Engineer: What is the target, and where does the binder sit?

Analyst: It is a HIT domain-containing protein from the Microgenomates group. An antibody Fv covers a helix and loop near its N-terminus, neighbouring loops, and part of its C-terminal helix.

Engineer: The target sequence is MKDCIFCKIVSGDISSYKVYEDKDFLSFLDIRPLTKGNCLVIPKKHYSWTYDVPSFGKYFEVAKKVGLAAQKTFKSDWICFLTLGLEVPHAHIRVIPRYKNDLHEAVINLNRIENFSEKQMINFAKKISQIIN

The starting Fv is VH: DVQLQESGPSLVKPSQTLSLTCSVTGDAMDNALWSWIRKFPGNRLEYMGYVNYKGNTYYNPSLKSRISITRDTSKNQYYLDLNSVTTEDTATYYCANTQFGYWGQGTLVTVSA VL: DIVLTQSPATLSVTPGNSVSLSCRASQSVRYFLHWYQQKSHESPRLLIKAAVLRNSGIPSRFSGSGSGTDFTLSINSVETEDFGMYFCQQYFSKPRTFGGGTKLEIK

In silico complex, binder last:
């Protein structure tokens, strides 16, 4: 899709901090991360909603794999998975490592954005990717 | 850290091809999008085009197919060729990843007889 | 092409005062907008990424706001090293485009 930011990431027209890729799915760090190691998992084909993805179970298995790798990398206390999708009409699962004092409380605060350097983000993606294998 | 360095001639005659090299050093970014930008006299910036990590290219239509961007991943280099230059192509040329804020130092290329 | 219109073209300010620079896009770029500073004979320096996120090493007196078509770069208590050119750049749509710039100069 011409105006879809995630399609542009899949095509390589927008750079990303990639952590995982297979035939059907792509995962990369969120550039507006809610926590350290916050990733997105998207189908490479354009589907509007997560429940439109034909291999829905496989889609969440990829999200789990990414989440466990991030948890191991950063020693997070647990992982949240979130699918909202209202701003970008391309299916995406937010994989959110949680930390006891991360200030999100019991409800994820979508306005609480962390700011990491480009060097940190490159290193985060490299470490997560290495563990997934 | 990622570092970019432009190299090539500082003077090119009209109708010739302007050829520049960008050398990338430091930690490689496999998903990087490597671009050429130029700054004209008068401070106007133009995004010329890029080559992405898959080897696909995009060229600004304003360059009317005069532009070619290629890469050599074994040398960590990418290249700009701009054909049939005129004095209007006089500018400071940068290699960059503008999304991440990585820029070379820039090289002034003057096109004159 | 998405045109980015920056205003004012030149802004004269006494050090210590605060300023706001405007960037308006001809169509929505959502939050895919960067702010750059460029001083004479230097490469552009990324100040604000994704409209609102201060880049690493950038002083806290710099901040960005806005989304969609209207964006603002704010500099609280301008210092002498802040004088130079400021550009906005969108990366939402091809071709990627820059604004015409705002020159920040001493009053």

How should I read the results?

Analyst: All structures and outcomes here come from computation, not experiment. HC and LC mark the binder's heavy and light chains, and numbering is sequential along each chain. Each round is compared with the baseline, the best design so far.

Engineer: The first round is LC Tyr31 to Glu, in CDR-L1. What happens?

Analyst: It scores level with the baseline and is not kept. The tyrosine rests against target Arg32, while glutamate finds no steady partner despite its complementary charge. LC Lys49 also loses its bonds to target Phe116 and Glu118.

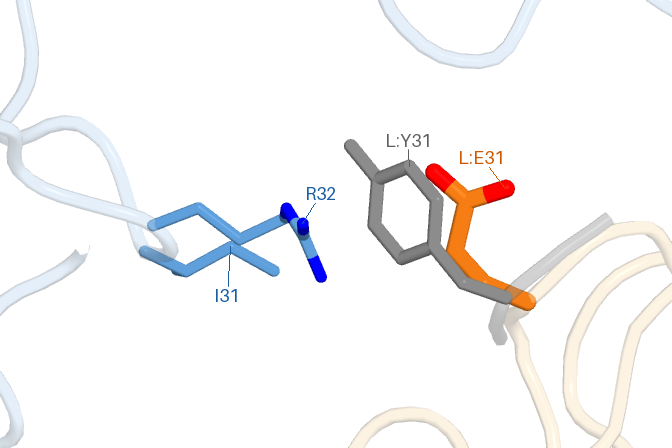
LC Tyr31 to Glu, with the old side chain gray, the new one orange, and target Ile31 and Arg32 blue. In every panel, a dashed line is a polar contact in that particular model; the text follows the consensus of the predictions, so the two can differ.

Engineer: What about HC Tyr50 to Ala and HC Tyr53 to Phe, in CDR-H2, with LC Tyr31 to Leu?

Analyst: Together they are predicted to diminish binding. Alanine gives up a hydrogen bond and packing with target Asp13, and leucine loses target Arg32. Phenylalanine settles against target Gly12, which its predecessor only grazes. No single edit can be blamed.

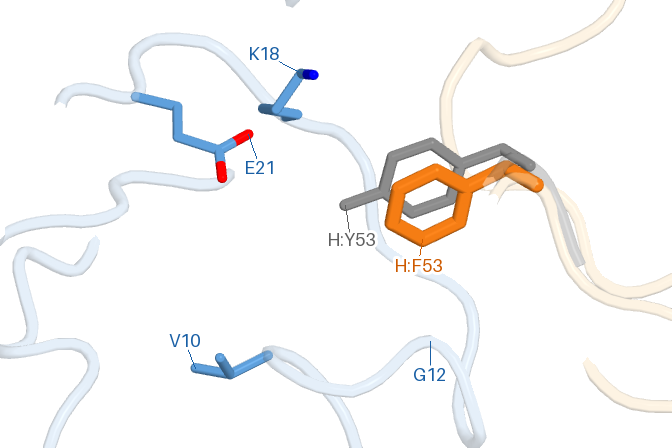
HC Tyr53 to Phe beside target Val10, Gly12, Lys18 and Glu21.

Engineer: And HC Leu33 to Ile, in CDR-H1?

Analyst: Predicted binding is about unchanged, so leucine stays. Isoleucine lacks leucine's backbone hydrogen bond to target Ser15, but still lies against Asp13 and also reaches Ile14. A similar aliphatic side chain seems to do the same job.

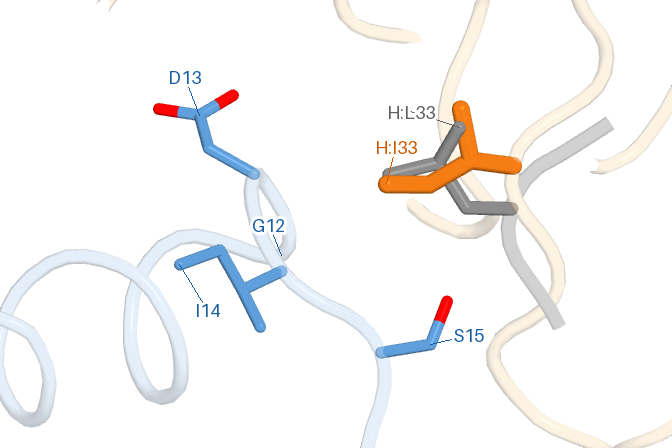
HC Leu33 to Ile along target Gly12 through Ser15.

Engineer: How does HC Asn52 to His fare, in CDR-H2?

Analyst: It scores far below the baseline. Asparagine hydrogen-bonds to the backbone of target Ser11 and Gly12, whereas histidine merely leans on Gly12. HC Lys54 also loses its bond to the target Val10 backbone. New bonds to target Lys18 and Glu21 do not compensate, suggesting that this turn needs the compact amide's geometry.

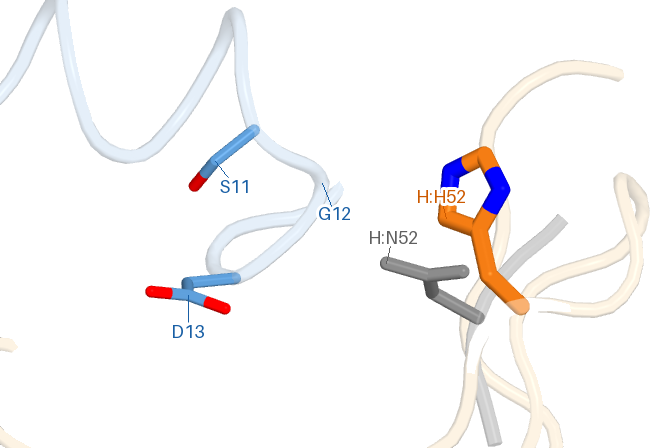
HC Asn52 to His near target Ser11, Gly12 and Asp13.

Engineer: Suppose we combine HC Asn31 to Tyr and HC Leu33 to Asn, in CDR-H1, with LC Phe32 to Asp, in CDR-L1?

Analyst: That is predicted to diminish binding. Tyrosine extends the contact from target Ser16 to Tyr17 and Lys18. The new asparagine trades packing on target Asp13 for hydrogen bonds to the backbone, and aspartate scarcely reaches target Ile5, which the phenylalanine covers. Lost nonpolar contact may be the cost, but this round cannot separate the edits.

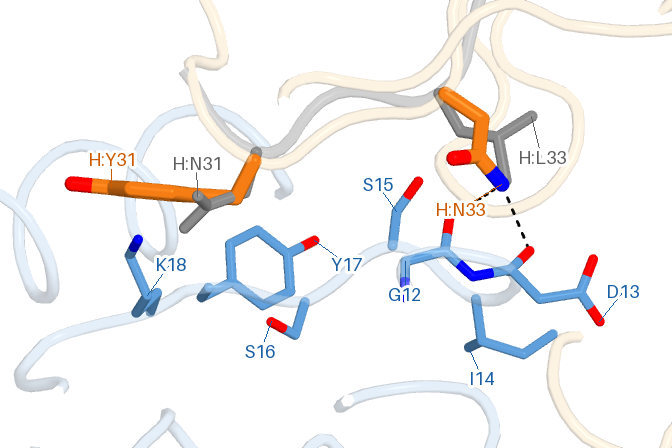
HC Asn31 to Tyr and HC Leu33 to Asn along target Gly12 through Lys18.

Engineer: What does the framework edit LC Lys49 to Arg do?

Analyst: It scores about even with the baseline and is set aside. Both residues hydrogen-bond to the target Phe116 backbone. Arginine exchanges the salt bridge with target Glu118 for a hydrogen bond to Asn115, while HC Tyr102 picks up Glu118, so the changes may cancel.

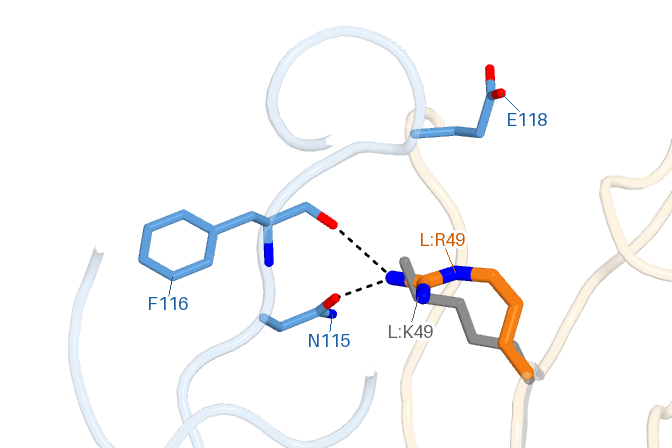
LC Lys49 to Arg with target Asn115, Phe116 and Glu118.

Engineer: And HC Tyr50 to Leu?

Analyst: There is no appreciable change in predicted binding, and tyrosine stays. Leucine loses both the hydrogen bond and the packing with target Asp13. Those contacts therefore look dispensable, and their loss alone probably does not explain the earlier combination containing alanine.

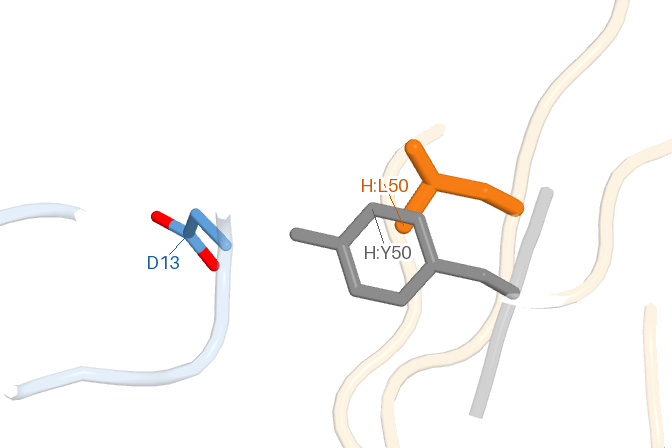
HC Tyr50 to Leu next to target Asp13.

Engineer: What comes of HC Leu33 to Tyr?

Analyst: The design scores below the baseline. Tyrosine keeps the backbone hydrogen bond to target Ser15, but rests on that serine instead of Asp13. The ring may be too large to sit where leucine does.

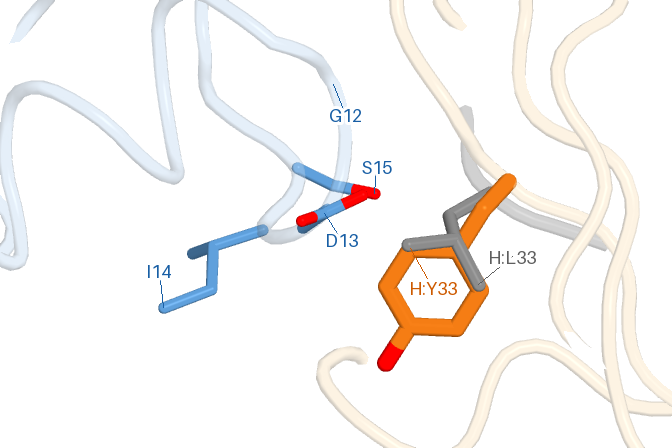
HC Leu33 to Tyr beside target Gly12 through Ser15.

Engineer: How about LC Val52 to Ile, in CDR-L2?

Analyst: This is predicted to boost binding, and the design becomes the baseline. Valine has no steady contact, while isoleucine, one carbon larger, reaches target Arg32. LC Tyr31 and Phe32 now touch target Ile31, and LC Arg30 gains a salt bridge with target Glu87. The extra bulk may help seat the neighbouring CDR-L1.

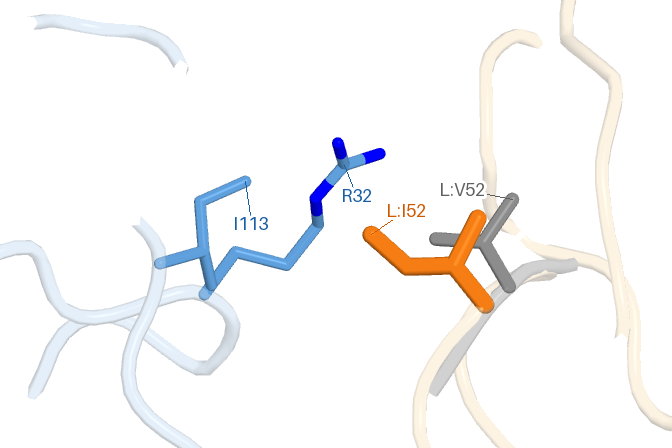
LC Val52 to Ile with target Arg32 and Ile113.

Engineer: What does HC Leu33 to Asn do by itself?

Analyst: It scores below the new baseline. Asparagine adds hydrogen bonds to the backbone of target Gly12 and Asp13, but loses leucine's packing against Asp13. Burying an amide means stripping away water, a cost those bonds may not repay.

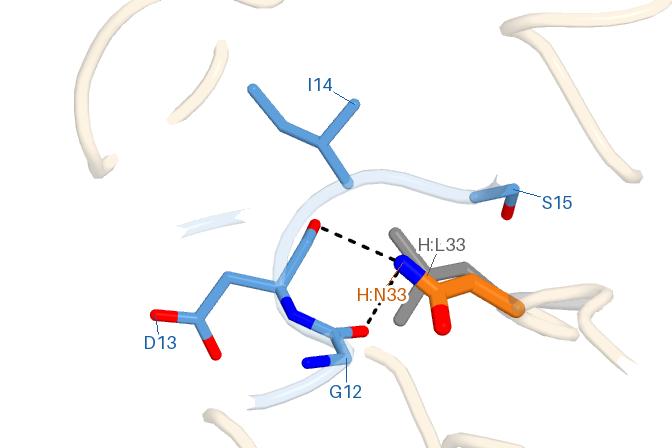
HC Leu33 to Asn facing target Gly12 through Ser15.

Engineer: And HC Asn31 to Trp?

Analyst: Binding is predicted to diminish. In this baseline, asparagine hydrogen-bonds with target Ser15 and Ser16. Tryptophan drops those bonds and spreads across target Ser16, Tyr17, Lys18 and Ile122. Broader coverage apparently does not replace the small polar residue's fit.

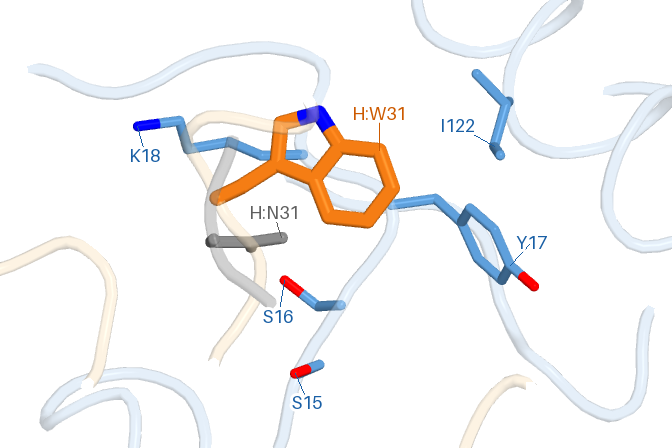
HC Asn31 to Trp among target Ser15 through Lys18 and Ile122.

Engineer: How does HC Leu33 to Glu compare?

Analyst: It scores below the baseline. The backbone hydrogen bond to target Ser15 survives, but the packing against Asp13 goes. Placing a carboxylate near that aspartate may also bring repulsion.

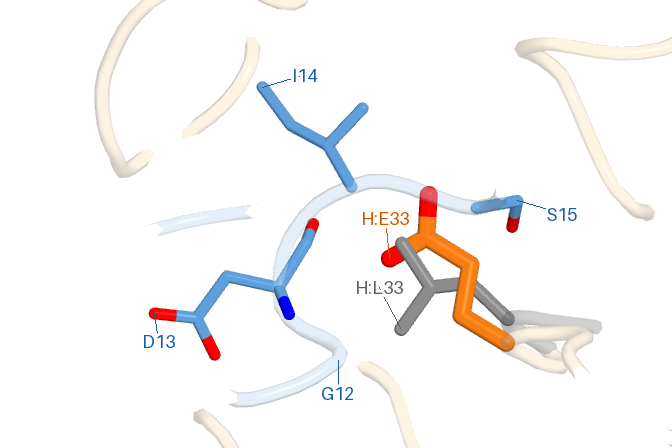
HC Leu33 to Glu near target Gly12 through Ser15.

Engineer: What about LC Arg30 to Met, in CDR-L1?

Analyst: It scores above the baseline and is carried forward. The salt bridge with target Glu87 gives way to methionine lying against Glu87 and Val88. A flexible nonpolar chain may suit this patch better, since exposed ion pairs compete with water. Elsewhere, HC Asp1 regains a salt bridge with target Lys119.

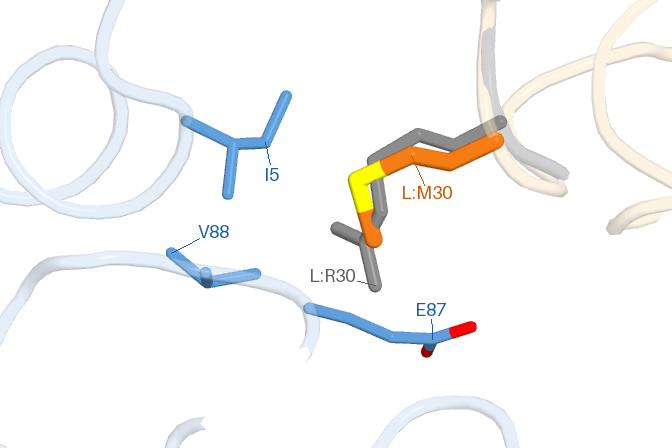
LC Arg30 to Met with target Ile5, Glu87 and Val88.

Engineer: What happens with HC Phe100 to Arg, in CDR-H3, plus LC Tyr31 to Phe and LC Phe32 to Leu?

Analyst: The combination is predicted to boost binding, and all three edits join the baseline. Arginine loses the ring's contact with target Ser15 but keeps Tyr17 and Glu118, adding a salt bridge to Glu118 and a hydrogen bond to the Ser16 backbone. LC Phe31 still covers target Ile31 and Arg32, while LC Leu32 keeps target Ile5 but loses Ile31. Arginine's bonds are a plausible cause, though no variant isolates them.

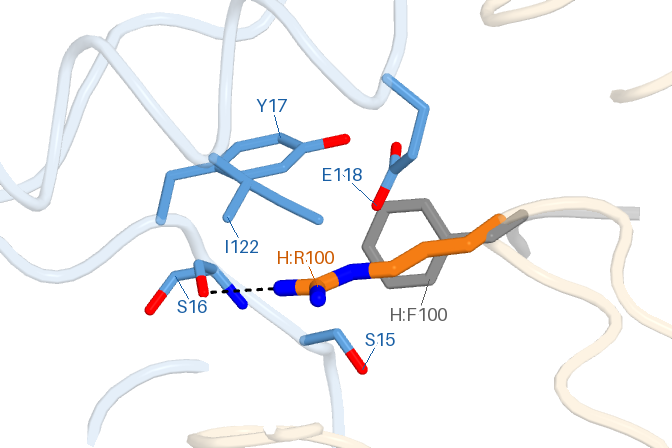
HC Phe100 to Arg amid target Ser15, Ser16, Tyr17, Glu118 and Ile122.

Engineer: And LC Phe31 to Asp?

Analyst: That scores below the baseline. Aspartate forms a salt bridge with target Arg32 but gives up the ring's packing on Ile31 and Arg32, and LC Met30 slips off target Glu87. Glutamate here is neutral in the starting design, so the ring may matter more once it also reaches target Ile31.

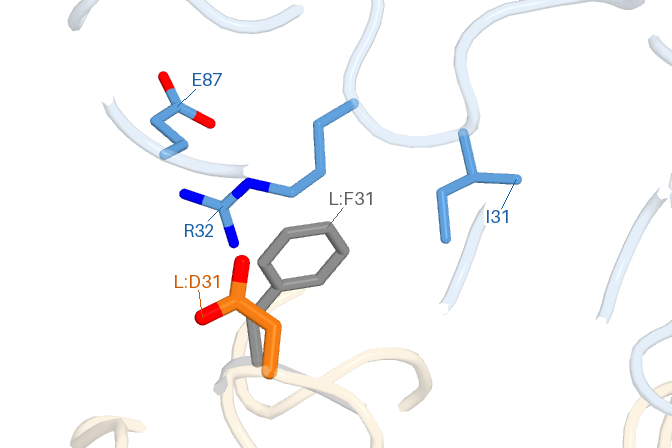
LC Phe31 to Asp beside target Ile31, Arg32 and Glu87.

Engineer: Which design is best overall?

Analyst: The one carrying HC Arg100 with LC Met30, Phe31, Leu32 and Ile52. It scores far above the start, and its interface is modelled with confidence. Its sequence is VH: DVQLQESGPSLVKPSQTLSLTCSVTGDAMDNALWSWIRKFPGNRLEYMGYVNYKGNTYYNPSLKSRISITRDTSKNQYYLDLNSVTTEDTATYYCANTQRGYWGQGTLVTVSA VL: DIVLTQSPATLSVTPGNSVSLSCRASQSVMFLLHWYQQKSHESPRLLIKAAILRNSGIPSRFSGSGSGTDFTLSINSVETEDFGMYFCQQYFSKPRTFGGGTKLEIK

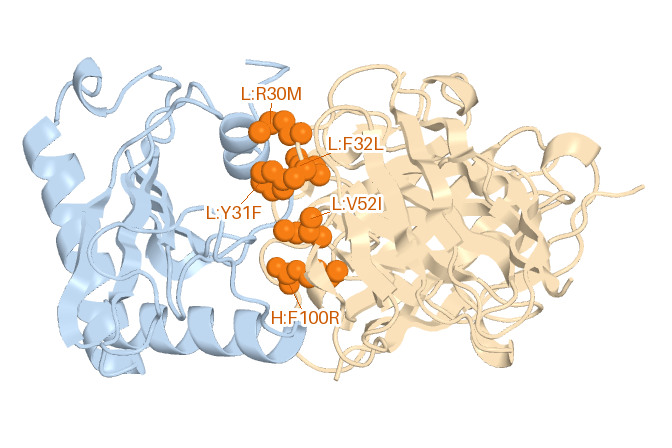
The final complex, with the target pale blue, the binder pale orange, and side chains that differ from the start as orange spheres.

Engineer: So what does this target want from a binder?

Analyst: Along target Ser11 to Ser16, the predictions favor modestly sized side chains: asparagine at HC 52 to bond with the backbone, asparagine over tryptophan at HC 31, and leucine or isoleucine at HC 33 against target Asp13. HC 50 and LC 49 each tolerate a substitution.

Around target Ile31, Arg32, Glu87 and Val88, they favor nonpolar contact from isoleucine at LC 52, methionine at LC 30 and an aromatic ring at LC 31. Arginine at HC 100, facing target Glu118, is favored in combination with LC Phe31 and Leu32.

They argue against histidine at HC 52, against aromatic, polar or acidic residues at HC 33, and against trading a well-seated ring at LC 31 for a salt bridge.